# A nanobody against UTP--glucose-1-phosphate uridylyltransferase

A phenylalanine on a short helix sits amid the site considered here, on UTP--glucose-1-phosphate uridylyltransferase from Pentapetalae plants. The sequence shown may be a single domain. All structures and changes in binding are computed, and none is confirmed by measurement.

Target: MINLGSEFEKISDFLSRFRSIPSIIELDSLTVRGDVWFGENITLKGRVSIAAKPGMKLEIPDGVVIENKDISEAVDM

Starting nanobody: QVQLQESGGGLVQAGGSLRLSCTTSGLSLNDRILSWFRQAPGEEREFVGAILWAFGPIDYADSVKGRFTISRDNAKNTFYLQMNSLKTEDTAVYYCAAGRFSRGLKAEDFDYWGQGTQVTVSS

This is the structural model for those sequences.
Amino acid sequence: MINLGSEFEKISDFLSRFRSIPSIIELDSLTVRGDVWFGENITLKGRVSIAAKPGMKLEIPDGVVIENKDISEAVDM
Amino acid sequence: QVQLQESGGGLVQAGGSLRLSCTTSGLSLNDRILSWFRQAPGEEREFVGAILWAFGPIDYADSVKGRFTISRDNAKNTFYLQMNSLKTEDTAVYYCAAGRFSRGLKAEDFDYWGQGTQVTVSS
Repeated sequence: MINLGSEFEKISDFLSRFRSIPSIIELDSLTVRGDVWFGENITLKGRVSIAAKPGMKLEIPDGVVIENKDISEAVDM
Repeated sequence: QVQLQESGGGLVQAGGSLRLSCTTSGLSLNDRILSWFRQAPGEEREFVGAILWAFGPIDYADSVKGRFTISRDNAKNTFYLQMNSLKTEDTAVYYCAAGRFSRGLKAEDFDYWGQGTQVTVSS
């Protein structure tokens, strides 16, 4: 199950915010809220929640594997 | 074997509604864009709308925005085009197509195509 915020409403919005399509082979659920930008070669596994704080931009670095985590800041990665 | 099959076309009066379906088989949809295109006689295929299947984002051509709605049924591997407030200029053969995320939304970016279903809108 994947739930994206309004920042990803159109395909063009999605493609602008993802430098490449992440691997979701092992993904159970994904929630994304707020001004989030994804790098290349990202892998998402299990239950993942990513929420940028209001008024803040959150950038997910290239090559990151996120597994069963709630992320709101770069340090959470 | 990959198969895309459209259904739901027909004859309808201007102002009316139709719902098209596209059922897929033999293809994993997790990394696919599913799209509706249409082609009137003597014209090139025109983008109507698309959905990024697993992730959910949807785009529409300006000419149909607010009148057409795309939705999907994951359990049936089927996506839909609900066409409301139909106009005579919507008359065309409607095709469903499947392509890859990284390629874009032009007809040449789509690898698999259905056979098409005729929609005719009379005045």

Numbering is sequential along each chain, not by an antibody scheme. The target's phenylalanine is F14. It shares its helix with I11 and L15, while I2 and L4 lie in a strand, and F8, E9, K10, I21, P22 and I24 in loops. Residues numbered 29 or higher below belong to the binder. Each trial modifies the incumbent, the best design so far, and is compared with it.

## CDR2 and the target helix

Problem, trial 1. Can A54L/D59M be regarded as beneficial for predicted engagement of the target?

Solution. No, it is predicted to be highly detrimental. In CDR2, A54 only grazes target I2 and I24, while D59 lies against K10 and I11 and hydrogen-bonds to the I11 backbone. Methionine cannot replace that polar link, and leucine may crowd position 54. The variant cannot be placed reliably, so these reasons are inferences.

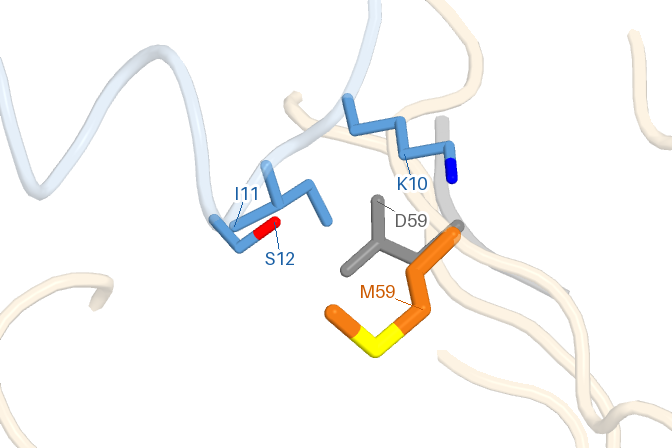
D59M laid onto the incumbent's pose near target K10, I11 and S12, with the old side chain gray, the new one orange and target residues blue. Dashes in these pictures mark polar contacts in a single prediction; some don't hold up in repeat predictions, and the text doesn't count them.

Problem, trial 2. What does I51S/L52N/I58F/F101Y do to predicted binding?

Solution. It weakens predicted binding greatly, leaving no trustworthy pose. In the incumbent, I51 brushes target I11, L52 rests on F14, I58 pairs backbones with E9, and F101 of CDR3 meets I21. Adding polar groups at hydrophobic contacts is a plausible cost, though no substitution is isolated.

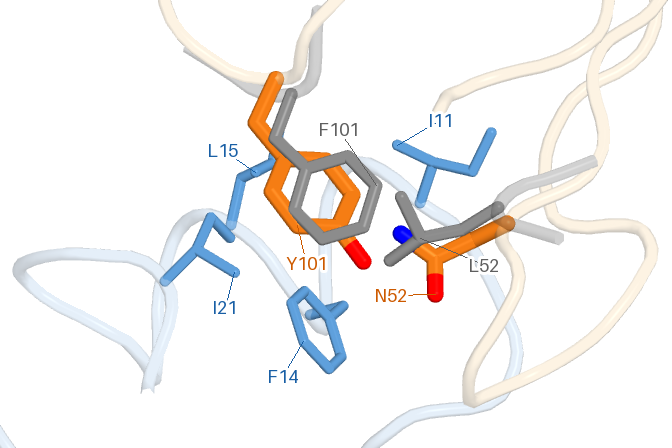
F101Y and L52N overlaid on the incumbent's pose, with target I11, F14, L15 and I21.

Problem, trial 3. Is binding expected to be enhanced by F55I/I58D/D59I?

Solution. No, it is expected to be sharply diminished, and the pose is unresolved. Binder F55 spans target I2, F14, I21, P22 and I24, which isoleucine probably cannot cover. D58 also brings negative charge near target E9, and I59 forfeits the side-chain hydrogen bond.

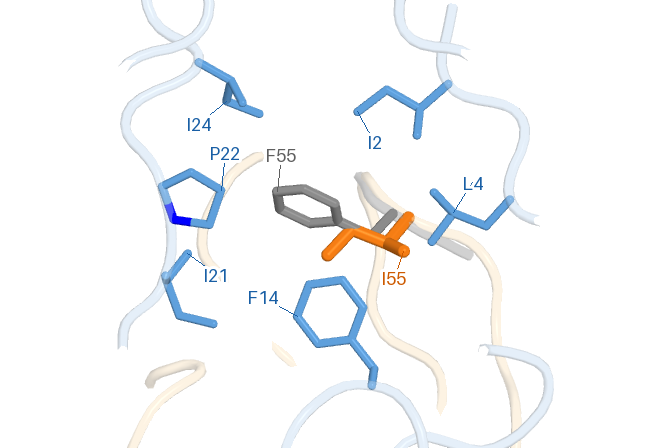
F55I overlaid on the incumbent's pose among target I2, F14, I21, P22 and I24.

Problem, trial 4. Do the predictions make A50S/P57K/D59L beneficial?

Solution. No, they make it severely detrimental, with no dependable placement. A50 hardly reaches target I11, but P57 nestles among L4, K10, I11 and F14. Lysine there may be too long and may repel K10, just as D59L removes a nearby negative charge.

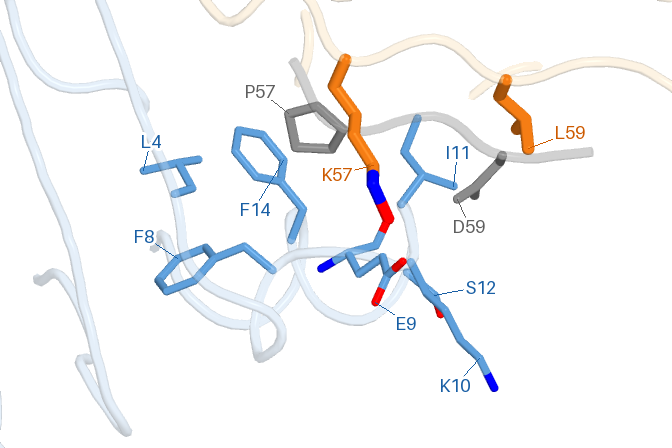
P57K and D59L with target L4, K10, I11 and F14.

## CDR1 and the backbone contacts of CDR2

Problem, trial 5. What does L29S/D31N/P57S/I58T do to modelled binding?

Solution. It strengthens modelled binding, and the variant becomes the incumbent. S57 gives up most of proline's contacts but keeps target I11 and hydrogen-bonds to the F8 backbone. T58 retains the backbone pairing with E9 and extends it to I11, while D59 loses its I11 hydrogen bond and its K10 contact.

In CDR1, position 29 stays off the target, N31 reaches I21, and the unchanged N30 gains I24. Binder F55 also gains L4. The new hydrogen bonds are an attractive explanation, but the substitutions share the credit.

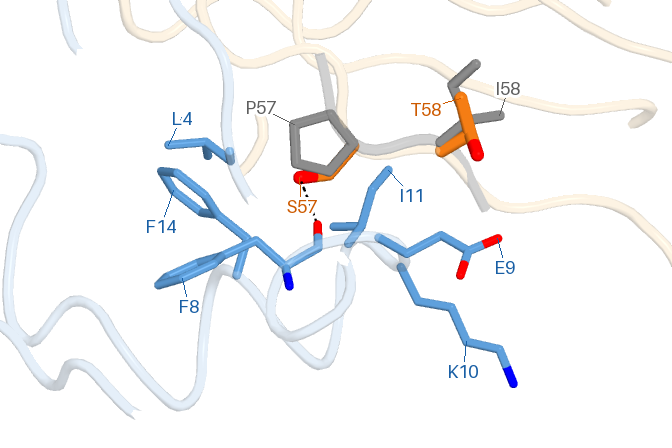
P57S and I58T with target F8, E9, I11 and F14.

Problem, trial 6. Is predicted binding enhanced by I33A/S102T?

Solution. Yes, it is predicted to be enhanced, and both substitutions are carried forward. Shortening CDR1 residue 33 removes its contact with target I11, and N31 lets go of I21. Neither serine nor threonine at CDR3 position 102 holds a lasting contact. The contacts do not explain this gain.

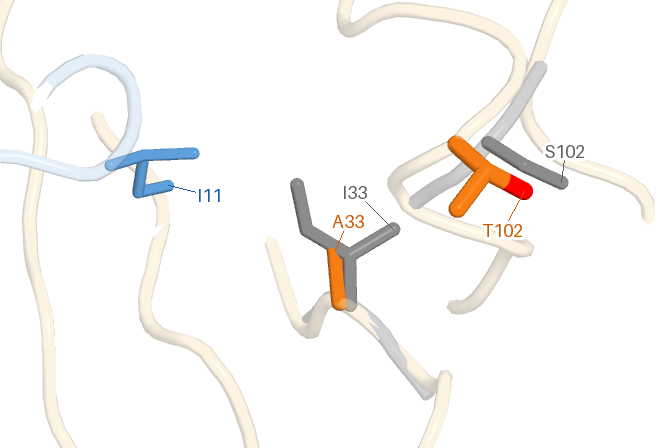
I33A and S102T with target I11.

Problem, trial 7. Can N30H/L52V/T58S be expected to benefit engagement?

Solution. No, a large loss is predicted. In the incumbent, N30 hydrogen-bonds to the target P22 backbone and leans on I24, whereas histidine only skims I24. V52 still meets I11 and F14, but S58 loses the backbone bond to I11.

Elsewhere, binder F55 trades P22 for I24, S57 reaches F14, and D59 regains its I11 hydrogen bond. These gains evidently do not compensate.

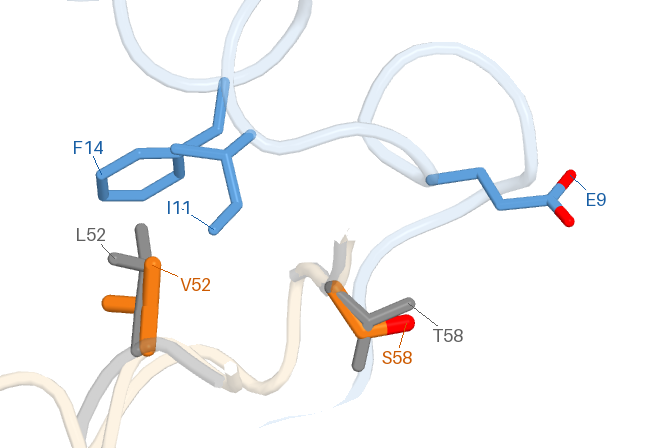
T58S and L52V with target E9, I11 and F14.

Problem, trial 8. What is S57A/T58N predicted to do to binding?

Solution. It is predicted to weaken binding greatly. N58 keeps the backbone bonds to target E9 and I11. A57 touches I11 and F14 but lacks the hydroxyl that bonds to the F8 backbone. That missing bond is the clearest suspect, although asparagine may carry a cost of its own.

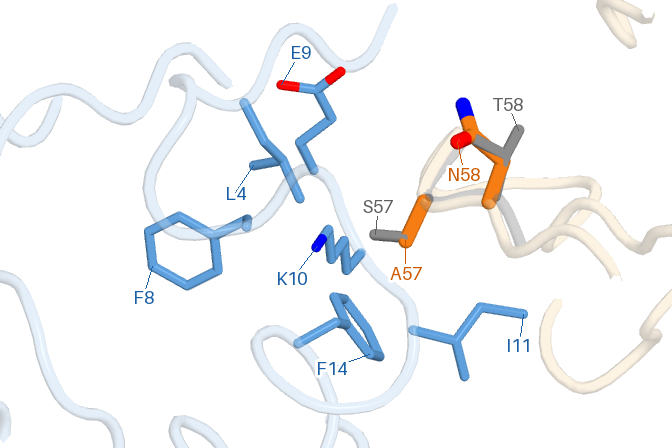
S57A and T58N with target F8, E9, I11 and F14.

## The hydrophobic patch around target F14

Problem, trial 9. Is computed binding enhanced by N30S/F55L?

Solution. No, computed binding is much diminished, and no convincing pose emerges. F55 now covers target I2, L4, F14, I21 and P22. Leucine is hydrophobic too, but lacks the ring's broad face. Serine may also be too short to maintain N30's hold on P22 and I24.

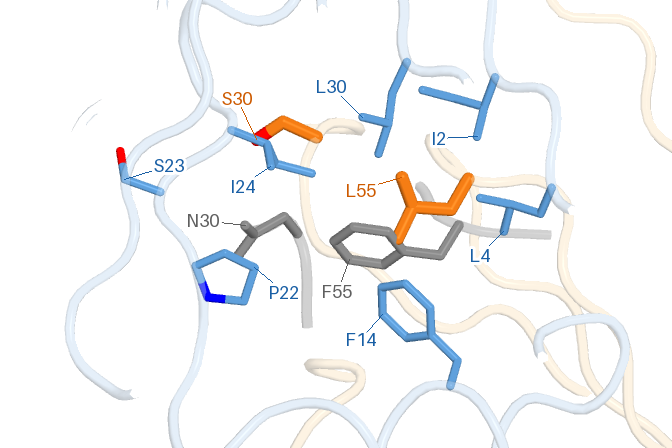
F55L and N30S with target I2, L4, F14, P22 and I24.

Problem, trial 10. Can A54F/F55L/T58Y be regarded as beneficial in the model?

Solution. No, it is modelled as highly detrimental, with an uncertain pose. The ring leaves position 55, and new rings appear at 54, which scarcely meets target I2 and I24, and at 58, which bonds through its backbone. Aromatic bulk apparently cannot just be moved along CDR2.

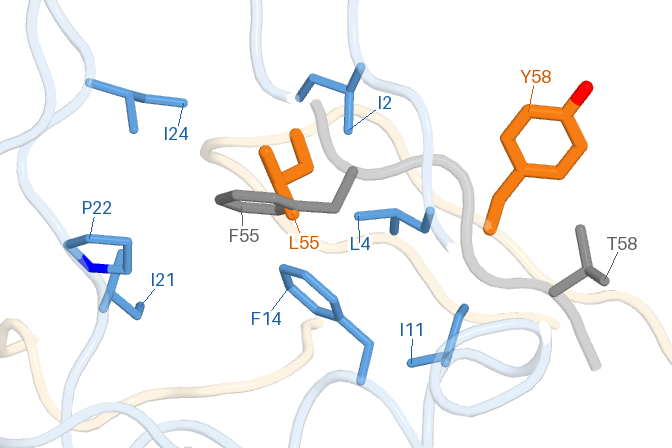
F55L and T58Y with target I2, L4, I11, F14 and I21.

Problem, trial 11. What does F55Y/L105A do to predicted binding?

Solution. It weakens predicted binding severely, and the complex cannot be modelled with confidence. Tyrosine keeps the ring but adds a hydroxyl at the target's hydrophobic patch. Alanine shortens CDR3 residue L105, which lightly touches target I11. This trial alone cannot separate the effects.

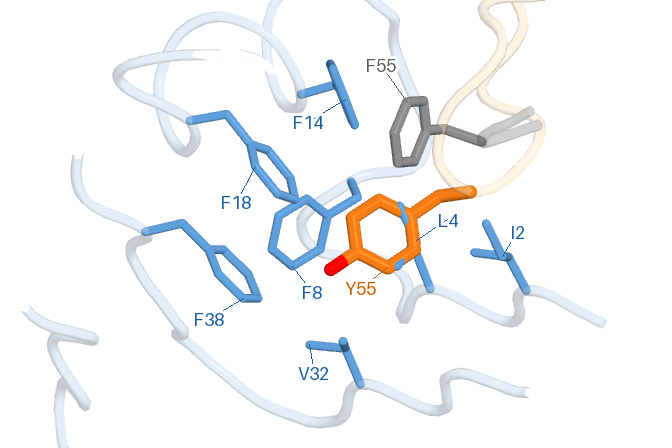
F55Y overlaid on the incumbent's pose near target I2, L4, F8, F14 and F18.

Problem, trial 12. Is binding predicted to be enhanced by F55M/T58L/D59N?

Solution. No, it is predicted to be greatly diminished, without a credible pose. Flexible methionine may fill the patch around target F14 less well than a rigid ring. Leucine could disturb the backbone pairing at 58, and D59N removes a charge from a residue contacting I11.

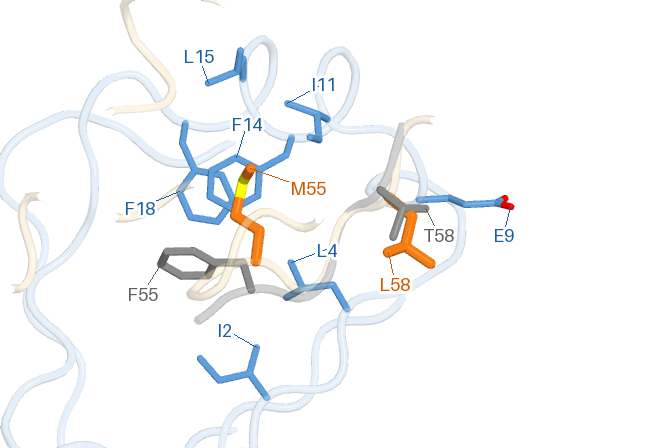
F55M and T58L overlaid on the incumbent's pose, with target I2, L4, E9, I11 and F14.

Problem, trial 13. Should L52I/A54G/D59N be expected to benefit engagement?

Solution. No, it is expected to be very detrimental, and its placement is unreliable. L52 lies against target I11 and F14, and isoleucine, branching nearer the backbone, may fit differently. Glycine at the peripheral position 54 could loosen CDR2, and D59N again removes the charge.

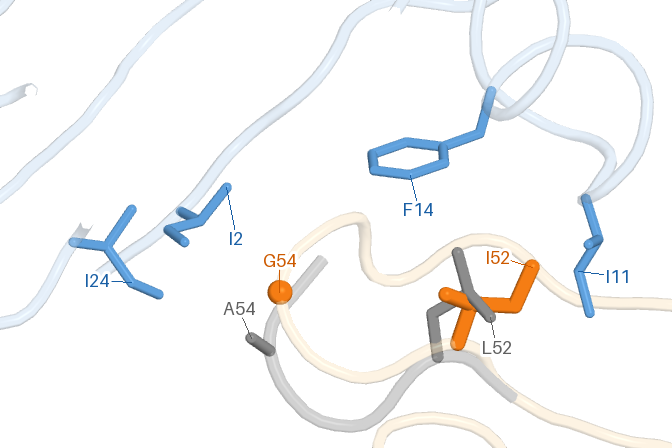
L52I and A54G overlaid on the incumbent's pose, with target I2, I11, F14 and I24.

Problem, trial 14. What does R32Y/F55Y/R100D do to modelled binding?

Solution. It strengthens modelled binding, giving a new incumbent. Y55 keeps target I2, L4, F14 and I21 but loses P22. Positions 32 in CDR1 and 100 in CDR3 make no persistent contact before or after, so any effect is presumably indirect, through charge or loop shape.

The contacts do not account for the gain. Tyrosine is nevertheless acceptable at 55 here, which casts suspicion on L105A in trial 11.

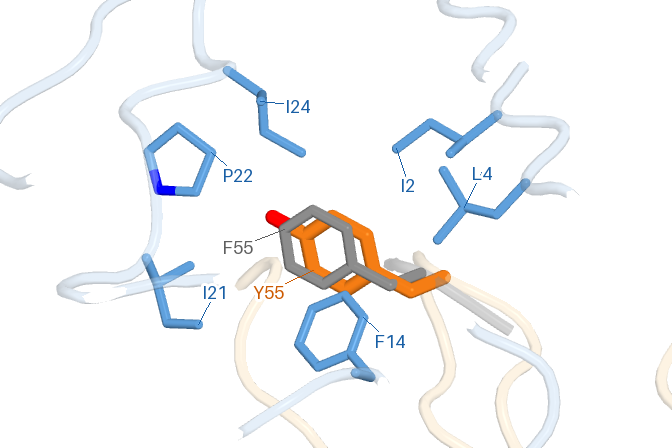
F55Y with target I2, L4, F14, I21 and P22.

## CDR3, CDR2 and the rim of the site

Problem, trial 15. Is predicted binding enhanced by Y55S/T58P/L105M?

Solution. No, predicted binding is drastically diminished, with no settled pose. Serine removes the ring from the target's hydrophobic patch. Proline lacks the amide hydrogen that position 58 probably needs for pairing with E9 and I11. Methionine also replaces L105, which now rests against I11.

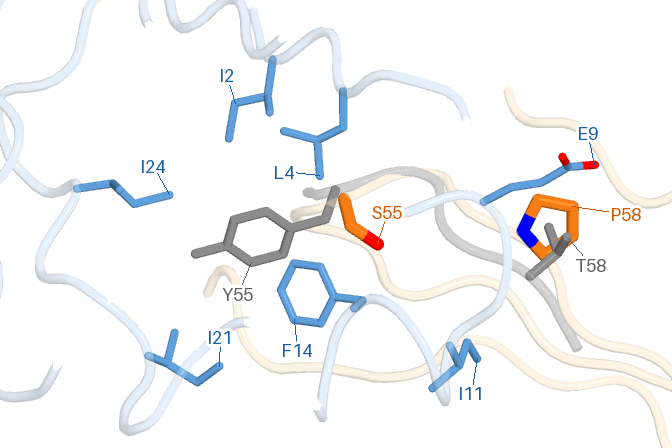
Y55S and T58P overlaid on the incumbent's pose, with target I2, L4, E9, I11 and F14.

Problem, trial 16. Can S57P/T58I/T102S be regarded as beneficial for computed engagement?

Solution. No, it is computed to be strongly detrimental, and the pose is doubtful. All these substitutions restore starting residues. Proline cannot supply S57's bond to the target F8 backbone, and I58 originally paired only with E9. T102 merely grazes I21, so CDR2 seems the likelier source of the loss.

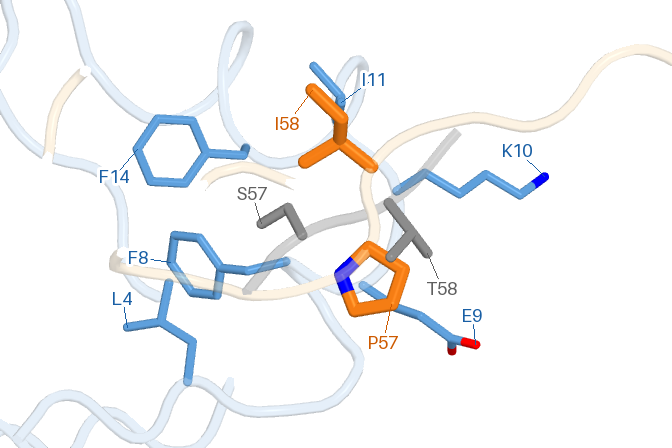
S57P and T58I overlaid on the incumbent's pose, with target F8, E9, I11 and F14.

Problem, trial 17. What is N30Y/T102Y/L105V expected to do to binding?

Solution. It is expected to weaken binding greatly. Y30 keeps the contact with target I24, and Y102 meets I21 more fully than threonine does, but V105 no longer reaches I11. That loss fits the suspicion about L105A, though either tyrosine could also be responsible.

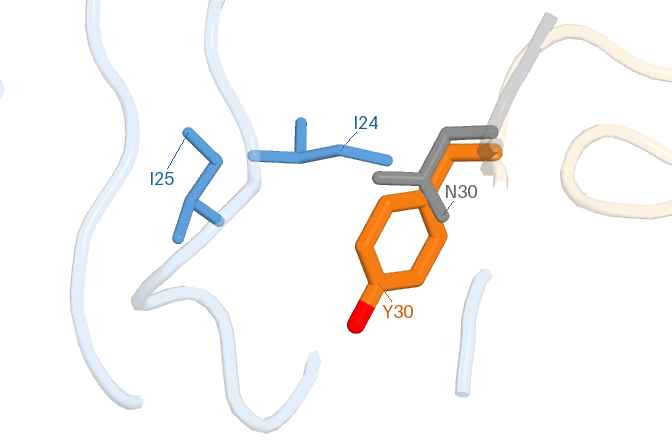
N30Y with target I24 and I25.

Problem, trial 18. Is modelled binding enhanced by N30D/A54Y/S57M/D59E?

Solution. No, modelled binding is far weaker, with no reliable pose. D30 puts a charge beside hydrophobic target I24, and Y54 adds bulk near I2. M57 cannot make serine's bond to F8, and E59 lengthens a side chain already touching I11. Any of these could contribute.

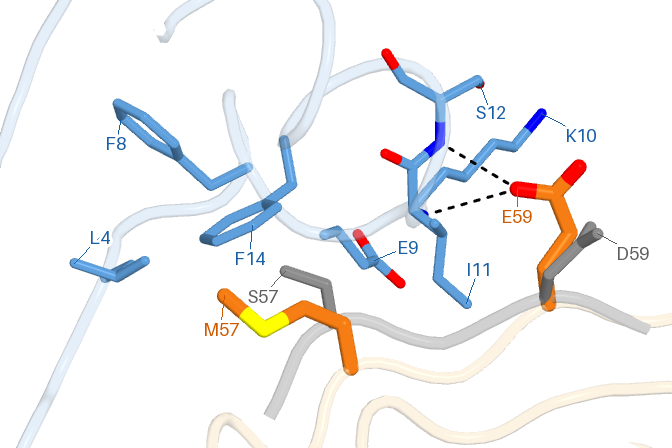
S57M and D59E with target F8, K10, I11 and F14.

## The whole interface

The best design comes from trial 14 and carries L29S/D31N/R32Y/I33A/F55Y/P57S/I58T/R100D/S102T. It is predicted to bind far better than the starting nanobody, with a confidently modelled interface.

Final nanobody: QVQLQESGGGLVQAGGSLRLSCTTSGLSSNNYALSWFRQAPGEEREFVGAILWAYGSTDYADSVKGRFTISRDNAKNTFYLQMNSLKTEDTAVYYCAAGDFTRGLKAEDFDYWGQGTQVTVSS

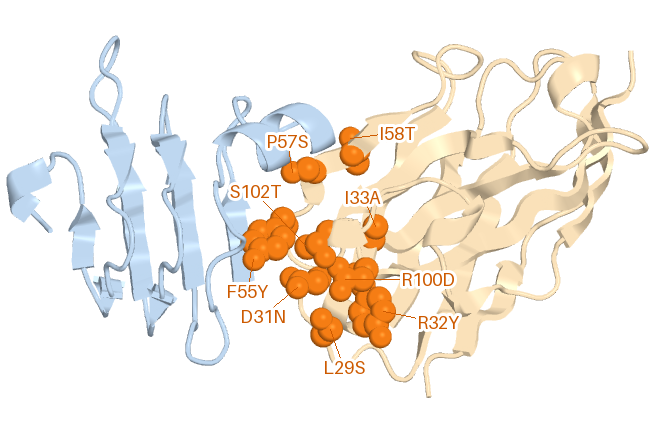
The final complex, with the target pale blue, the binder pale orange and side chains that differ from the start as orange spheres.

The predictions favor hydrophobic cover around target F14 and I11. Binder position 55 suits an aromatic ring, tyrosine or phenylalanine, against I2, L4, F14 and I21. L52 covers I11 and F14, F101 covers F14, L15 and I21, and L105 reaches I11.

Beside this patch, they favor small polar residues along the target backbone: S57 bonding to F8 through its hydroxyl, and T58 pairing main chains with E9 and I11. They also favor keeping N30 by I24, D59 by I11 and a small alanine at 54.

The predictions disfavor non-aromatic residues at 55, loss of the hydroxyl at 57, bulk at 54, proline or large side chains at 58, and shortening of 105. Because every trial combines substitutions, these preferences are inferred from patterns across variants.